# Fitting a minibinder to YodB, side chain by side chain

The starting design was an 83-residue minibinder that laid its β-strands against YodB, a bacterial helix-turn-helix transcriptional regulator. All structures and binding effects described here came from computation rather than measurement.

Target sequence: MARREQLADNTHEPLAKLLRILSSPWTMLLLHRLHVEGPKRFGELKRRLGAISTKTLTERLRMLEGEGWLTRHYEPTVPPQVTYAITERVLELDGVMQELDRIAERWYGQDRK

Starting binder sequence: SPLRLIKIYIFDSENNPITSVRLRVRARPSSEPGPDLLKFRFRWRGEELSVFVGGAGSTGLSEEELRELARRAMEEALRRLFQ

Backbone model:
């Protein structure tokens, strides 16, 4: 059996999980739209994301809701209306993103003329 | 009791976002958890506005308490914006 170097299994590390979710395709833009523009129905969100497919958006919303990052408001109209919003968990993350933006400006802000 | 983050989102009658307000609310013990996202409608200067409260379920506040919180937050935010 060929030896392979496996120093640590990071699949259970909380930070690694957070970073994998954040870095998945469309997730950052999706969270940004909901944060800045507020709650949206599926079609509104799809339009604001641009080239995302219906299948991909459905999968992302399901995953993010399952992780507790999104929630839904249901109105029992005909047809039913479902509106998506970020949760408190994502609101906590916004402060971290603001700190990253501040750091990035310090490190790379001189690259602008 | 811990502080919980909520966000109030304010929309005009055409479903366009106007503004939002982030609040920290002291959680209250509750025997009946509520929905995490609530929607209320209020009139403002002759227009019906829609106001969402995100993070509502973690507060332990009743729907009536959350409605009053949302109304006050909306009025303050719109006053600052359109004074």
């Amino acid at each position: 059996m060929a030896r392979r170097e496996q120093l640590a299994d990071n699949t259970h590390e909380p930070l690694a999980k957070l970073l994998r979710i954040l870095s998945s395709p469309w997730t950052m833009l999706l969270l940004h739209r909901l944060h800045v523009e507020g709650p949206k129905r599926f079609g509104e969100l799809k339009r604001r994301l641009g080239a995302i497919s219906t299948k991909t958006l459905t999968e992302r919303l399901r995953m993010l809701e399952g992780e507790g990052w999104l929630t839904r408001h249901y109105e029992p109209t005909v047809p039913p209306q479902v509106t998506y919003a970020i949760t408190e968990r994502v609101l906590e993350l916004d402060g971290v993103m603001q700190e990253l933006d501040r750091i990035a400006e310090r490190w790379y802000g001189q690259d602008r003329k | 009791s811990p502080l919980r983050l909520i966000k109030i989102y304010i929309f005009d009658s055409e479903n366009n976002p106007i503004t939002s307000v982030r609040l920290r609310v002291r959680a209250r013990p509750s025997s009946e958890p509520g929905p995490d996202l609530l929607k209320f409608r209020f009139r403002w200067r002759g227009e019906e506005l829609s106001v969402f409260v995100g993070g509502a379920g973690s507060t332990g506040l009743s729907e009536e308490e959350l409605r009053e919180l949302a109304r006050r937050a909306m009025e303050e935010a719109l006053r600052r914006l359109f004074q």

The binder's first strand ran from the target helix carrying Glu88 and Leu91, past target His35, to the target loop at Gly38 and Pro39. Its second strand formed a salt bridge with target Asp94. Its third and fourth strands covered the target's own strands around Thr71, His73, Glu75 and Thr83. Each step modified the running best, and only replacements predicted to improve on it were carried forward.

## Around the target's Glu88 and Thr71

The first step was L5M. Binder Leu5, on the first strand, rested against target Glu88, Leu91 and Glu92 and made a backbone hydrogen bond to Glu88. The predicted effect was neutral for binding, so leucine stayed. Methionine only grazed Glu88 and Leu91, suggesting that close packing here contributed little.

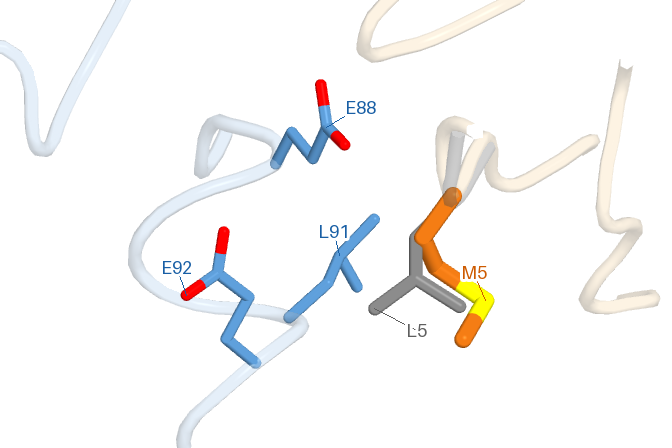
L5M is shown with the old side chain in gray, the new one in orange, and target Glu88, Leu91 and Glu92 in blue. Dashes in these pictures mark polar contacts in a single prediction; the discussion ignores those that don't recur across predictions.

Next came G54V, at a fourth-strand glycine with no lasting target contact. Once it was made, the binder was predicted to grip the target far more tightly, and this became the running best. Val54 settled against target Ile86, Thr87 and Leu91. Valine suits β-strands, and its hydrophobic branches probably filled space that glycine had left empty.

Contacts shifted elsewhere too. Binder Tyr9 gained a hydrogen bond to the backbone of target His35 and packing against His35 and Glu37. Binder Lys7 lost its bond to the His35 side chain, and binder Asp36 came away from target Thr71.

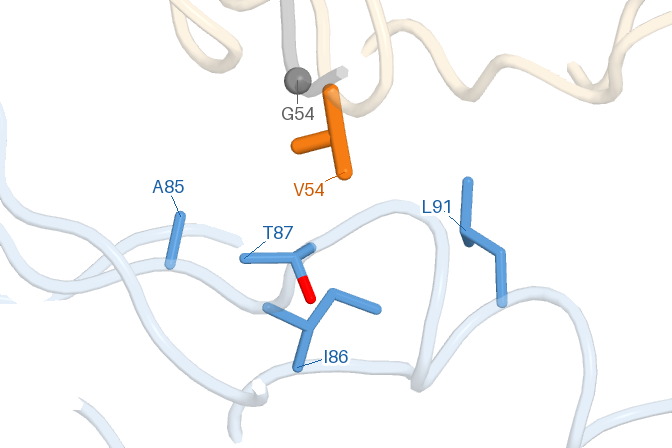
G54V is shown with target Ala85, Ile86, Thr87 and Leu91.

S58K replaced a binder loop serine that hydrogen-bonded to target Glu88. Relative to the running best, it made an equivalent binder in the prediction and was dropped. Lysine hardly reached Glu88, but binder Arg4 formed a salt bridge with that glutamate and binder Lys7 regained its bond to target His35. The gains and losses may have cancelled.

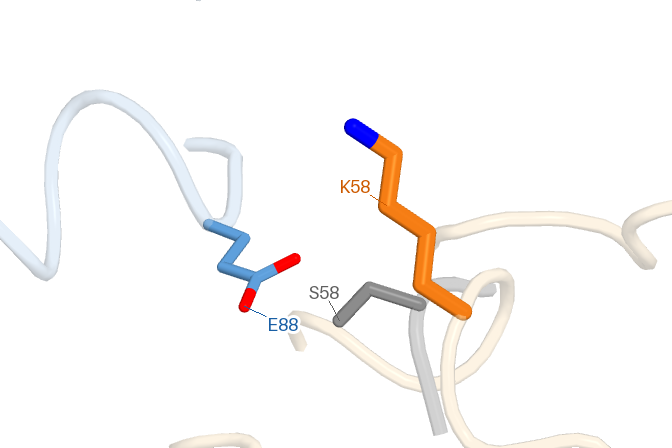
S58K is shown with target Glu88.

D36P changed the loop residue just before the binder's third strand, where aspartate now only brushed target Thr87. The computed effect was favorable for binding, and the replacement was kept. Pro36 lay against target Thr71, and binder Lys7 recovered its bond to the target His35 side chain. Proline restricts the backbone, so it may have held the loop in a shape suited to this surface.

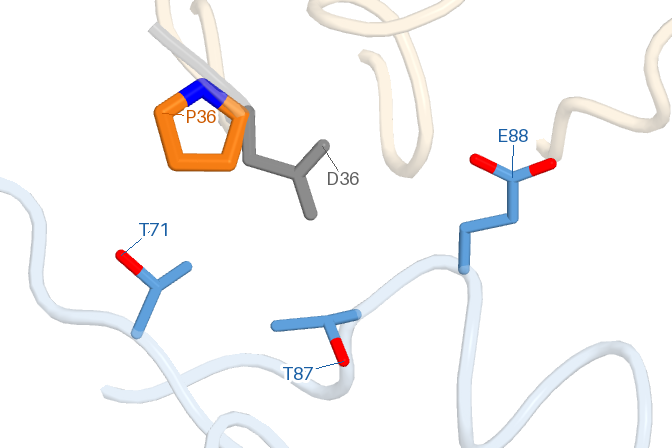
D36P is shown with target Thr71, Thr87 and Glu88.

P36I then exchanged that proline, with its contact on target Thr71, for isoleucine. With this change, the binder was expected to grip more loosely than the running best, so proline remained. Isoleucine touched both Thr71 and Thr87 on the target, so lost contact did not explain the result. Proline's advantage over both aspartate and isoleucine more likely lay in backbone shape.

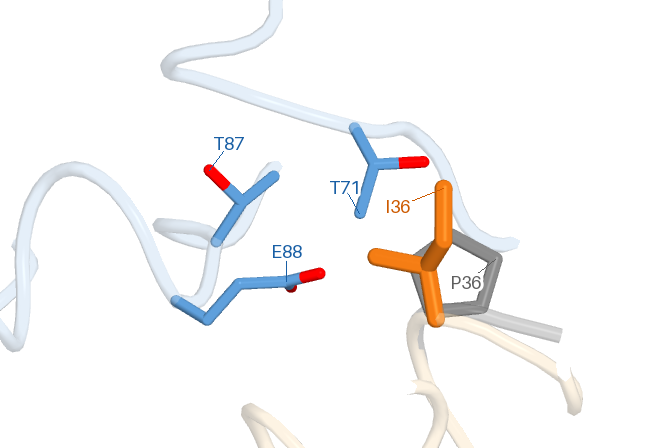
P36I is shown with target Thr71, Thr87 and Glu88.

## From His35 and Pro39 across the target's face

K7Y altered the first-strand lysine that hydrogen-bonded to the backbone and side chain of target His35 and leaned on target Leu91. Against the running best, it made a far poorer predicted binder and was discarded. The variant could not be placed reliably on the target, leaving its contacts unknown. His35 sits near a helix's end, where backbone carbonyls can welcome a flexible, positively charged donor, and a bulky tyrosine plausibly could not fill that role.

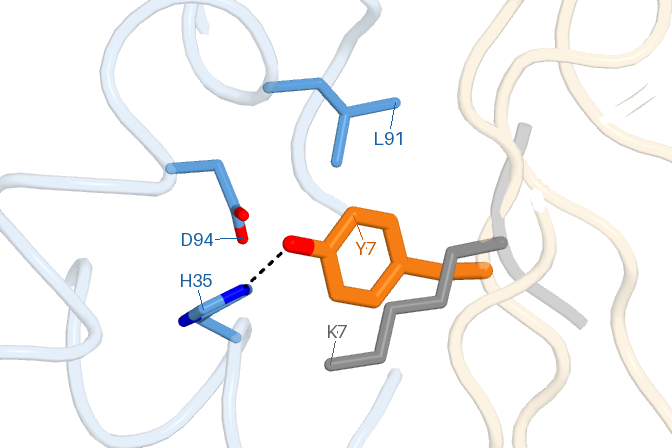
K7Y is shown with target His35, Leu91 and Asp94.

Farther along the same strand, F11H replaced a phenylalanine lying over target Gly38 and Pro39. Its modelled effect on binding was favorable, and it joined the running best. Histidine preserved that packing and added a hydrogen bond to the backbone of target Glu37. Nearby, binder Asn15 bonded to the backbone of target Pro39, and binder Pro17 met target Glu37. Histidine probably suited this stretch of backbone because it offers a flat ring together with the polar atoms that phenylalanine lacks.

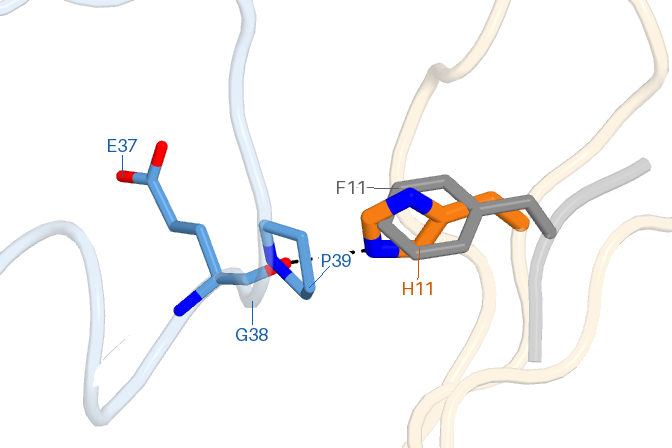
F11H is shown with target Glu37, Gly38 and Pro39.

The next step was E14K+F52W. Binder Glu14, in a loop, skimmed target Arg41 and Glu44, while binder Phe52, on the fourth strand, sat against target Pro39 and Thr83. With both replacements made, the binder was predicted to hold the target more tightly than the running best did, and both were retained.

Lys14 stayed on the margin, whereas Trp52 kept the phenylalanine's contacts and also reached target His73. Binder Leu5 picked up target Asp94, and binder Arg22 picked up target Gln98. The larger ring may have covered the surface better, and the charge reversal may have acted at a distance, but neither was tested alone.

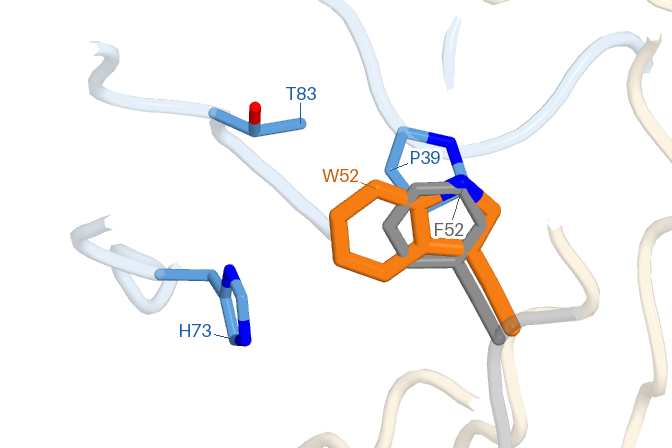
F52W is shown with target Pro39, His73 and Thr83.

R41D+G55F changed the binder's third-strand Arg41, which formed a salt bridge with target Glu75, and its loop Gly55, which lightly touched target Glu88 and Leu91. Relative to the running best, the pair made a poorer binder in the prediction and was set aside.

Asp41 had no stable partner, Phe55 spread over target Ile86, Thr87, Glu88 and Leu91, and the newly gained contacts of binder Leu5 and Arg22 disappeared. An acid near target Glu75, a crowding ring or the loss of glycine's flexibility could each have contributed.

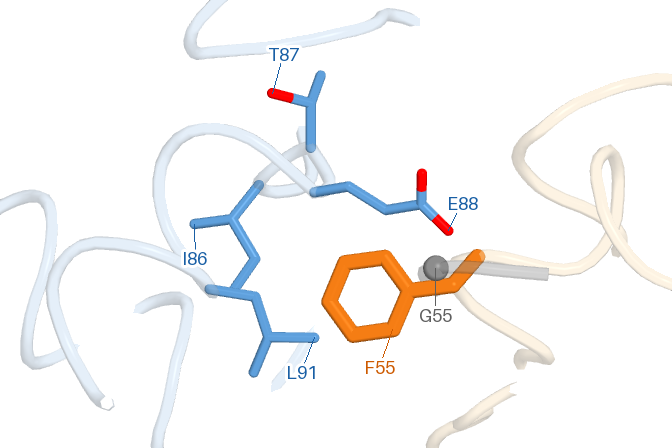
G55F is shown with target Ile86, Thr87, Glu88 and Leu91.

Y9K replaced the first-strand tyrosine that bonded to the backbone of target His35 and nestled against His35, Glu37, Gly38 and Pro39. The predicted effect was strongly unfavorable for binding, and tyrosine stayed. No trustworthy bound arrangement emerged for the variant. A slender, charged lysine presumably could not stand in for a ring that supplied broad packing and a well-placed hydroxyl together.

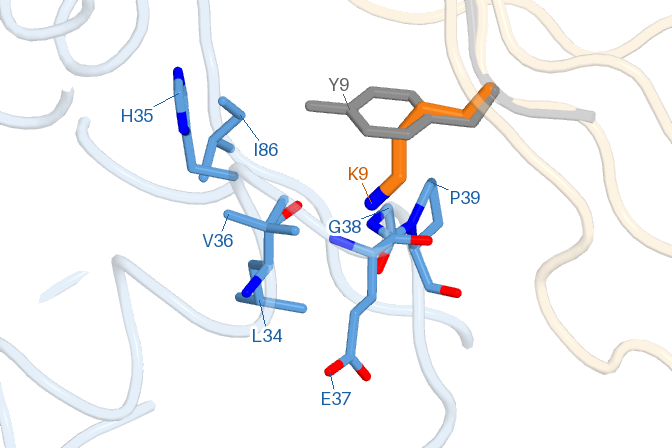
Y9K, laid onto the earlier design's pose, is shown with target Leu34 through Pro39 and Ile86.

## The binder's loops and its second and third strands

E32R reversed the charge of a binder loop residue with no regular target contact. Afterward, the binder was expected to grip about as tightly as the running best, which stayed unchanged. Arginine found no partner either, and the position was probably too remote for its charge to matter.

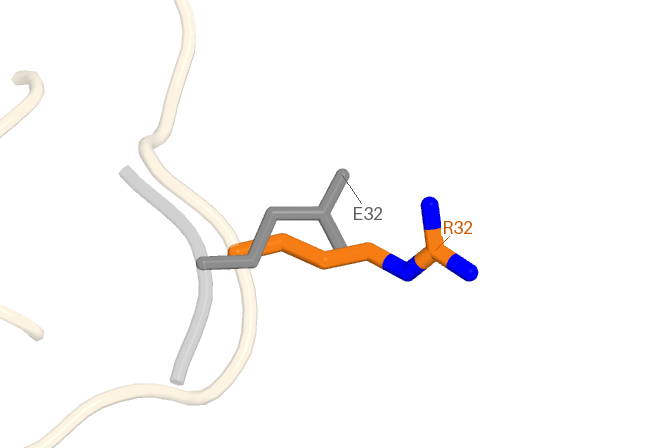
E32R is shown with no target residue close enough to be drawn.

N15G+P17F changed the loop following the binder's first strand. Asn15 had hydrogen-bonded to target Glu44 and the backbone of target Pro39, while Pro17 rested on target Glu37. The pair made a binder computed to be equivalent to the running best and was not adopted.

Gly15 lost the hydrogen bonds, while Phe17 covered target Val36 and Glu37. Binder Tyr9 also reached Val36, and binder His11 slipped off target Gly38. Added packing may have offset the missing bonds, or neither may have mattered much.

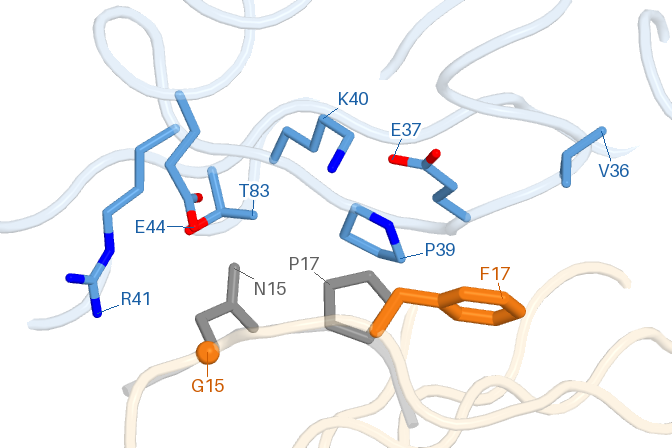
N15G+P17F is shown with target residues including Val36, Glu37, Pro39 and Glu44.

R22N shortened a second-strand arginine that lay against target Asp94 and Gln98 and formed a salt bridge with the former. The modelled effect was neutral for binding, so arginine remained. Asn22 scarcely reached Asp94, binder Leu5 lost its contact there, and binder Tyr9 gained a bond to the backbone of target Leu34. Surface salt bridges compete with water, which may explain why this one was dispensable.

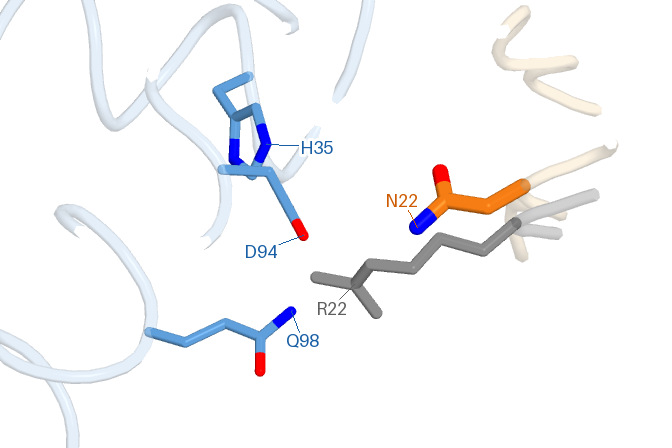
R22N is shown with target His35, Asp94 and Gln98.

R41P returned to binder Arg41, the salt-bridge partner of target Glu75. With proline in place, the predicted grip was about as tight as that of the running best, and the replacement was not kept. Pro41 made no persistent target contact, suggesting that this bridge also added little.

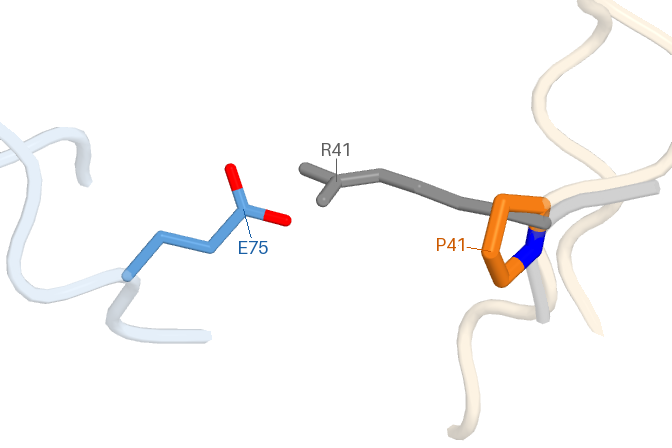
R41P is shown with target Glu75.

S20A removed the hydroxyl from a second-strand serine that just grazed target Val36. Relative to the running best, it gave an equivalent predicted binder, and serine stayed. Alanine's contact was equally faint, so the hydroxyl apparently did little at the interface.

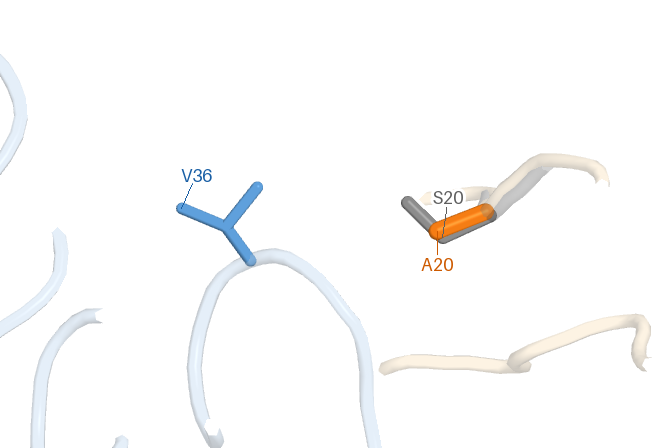
S20A is shown with target Val36.

K39V replaced a third-strand lysine that lay along target His73 and Glu75, forming a salt bridge with Glu75 while sitting near the like charge of target Arg41. The computed effect on binding was neutral, and lysine was retained. Valine kept only the His73 contact, and the binder's own Arg41 now sat near target Arg41. An attraction and a repulsion left with the lysine, which may partly explain the even result.

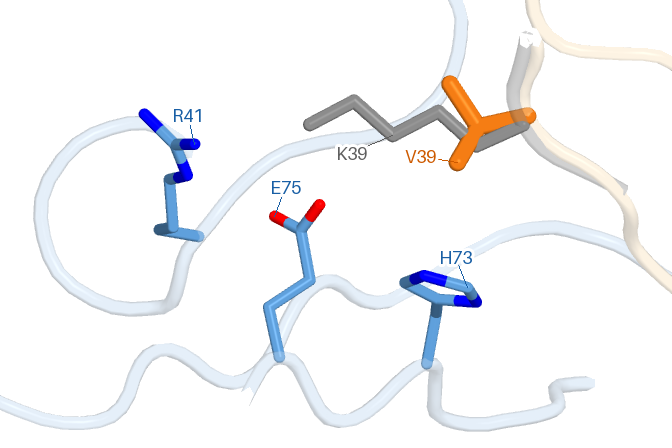
K39V is shown with target Arg41, His73 and Glu75.

R41E put an acid in place of binder Arg41, which paired with target Glu75. Once it was made, the binder was predicted to hold on about as tightly as the running best, so arginine stayed. Glu41 had no settled target contact. With both proline and glutamate tolerated here, G55F became the likelier cause of the R41D+G55F setback, although neither of those replacements was tried alone.

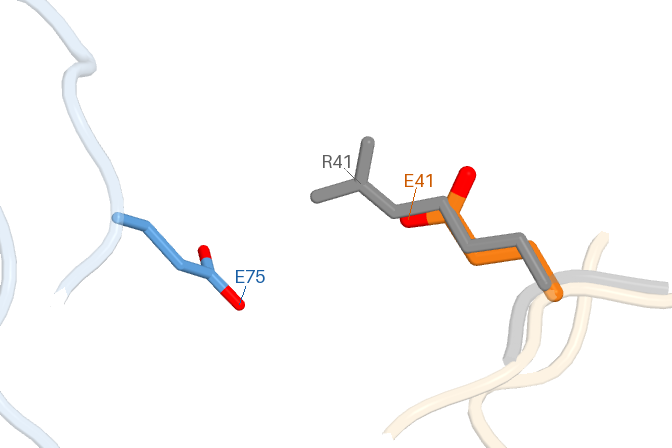
R41E is shown with target Glu75.

## The whole interface

The overall best design carried F11H+E14K+D36P+F52W+G54V. It was predicted to bind far better than the starting design, with a confidently modelled interface.

Final binder sequence: SPLRLIKIYIHDSKNNPITSVRLRVRARPSSEPGPPLLKFRFRWRGEELSVWVVGAGSTGLSEEELRELARRAMEEALRRLFQ

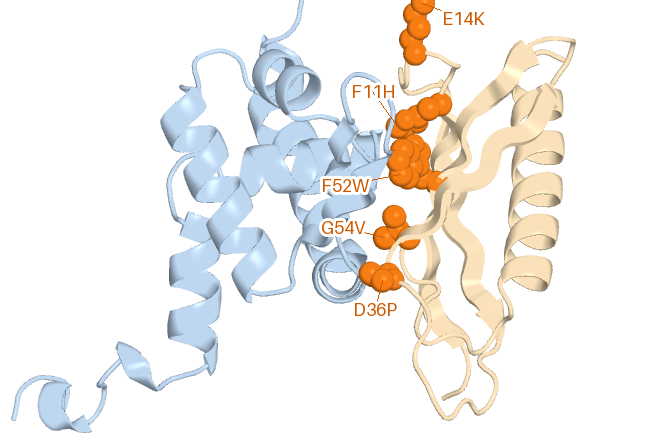
The final complex is shown with the target in pale blue, the binder in pale orange and the side chains that differ from the start as orange spheres.

The predictions favored a first strand that combined packing with hydrogen bonds to the target's backbone: binder Lys7 and Tyr9 at target His35, and binder His11 at target Glu37, with both rings over target Gly38 and Pro39. They also favored a compact hydrophobic valine at binder position 54, facing target Ile86 and Leu91, which brought the largest gain, and proline at binder position 36 beside target Thr71. Binder Trp52, spanning target Pro39, His73 and Thr83, was favored as a pair with Lys14.

The salt bridges from binder positions 22, 39 and 41 could each be given up with little predicted change, and touching more of the target did not guarantee improvement. The replacements to avoid, according to the predictions, were isoleucine at binder position 36, the combination of aspartate at 41 with phenylalanine at 55, and above all tyrosine at 7 or lysine at 9.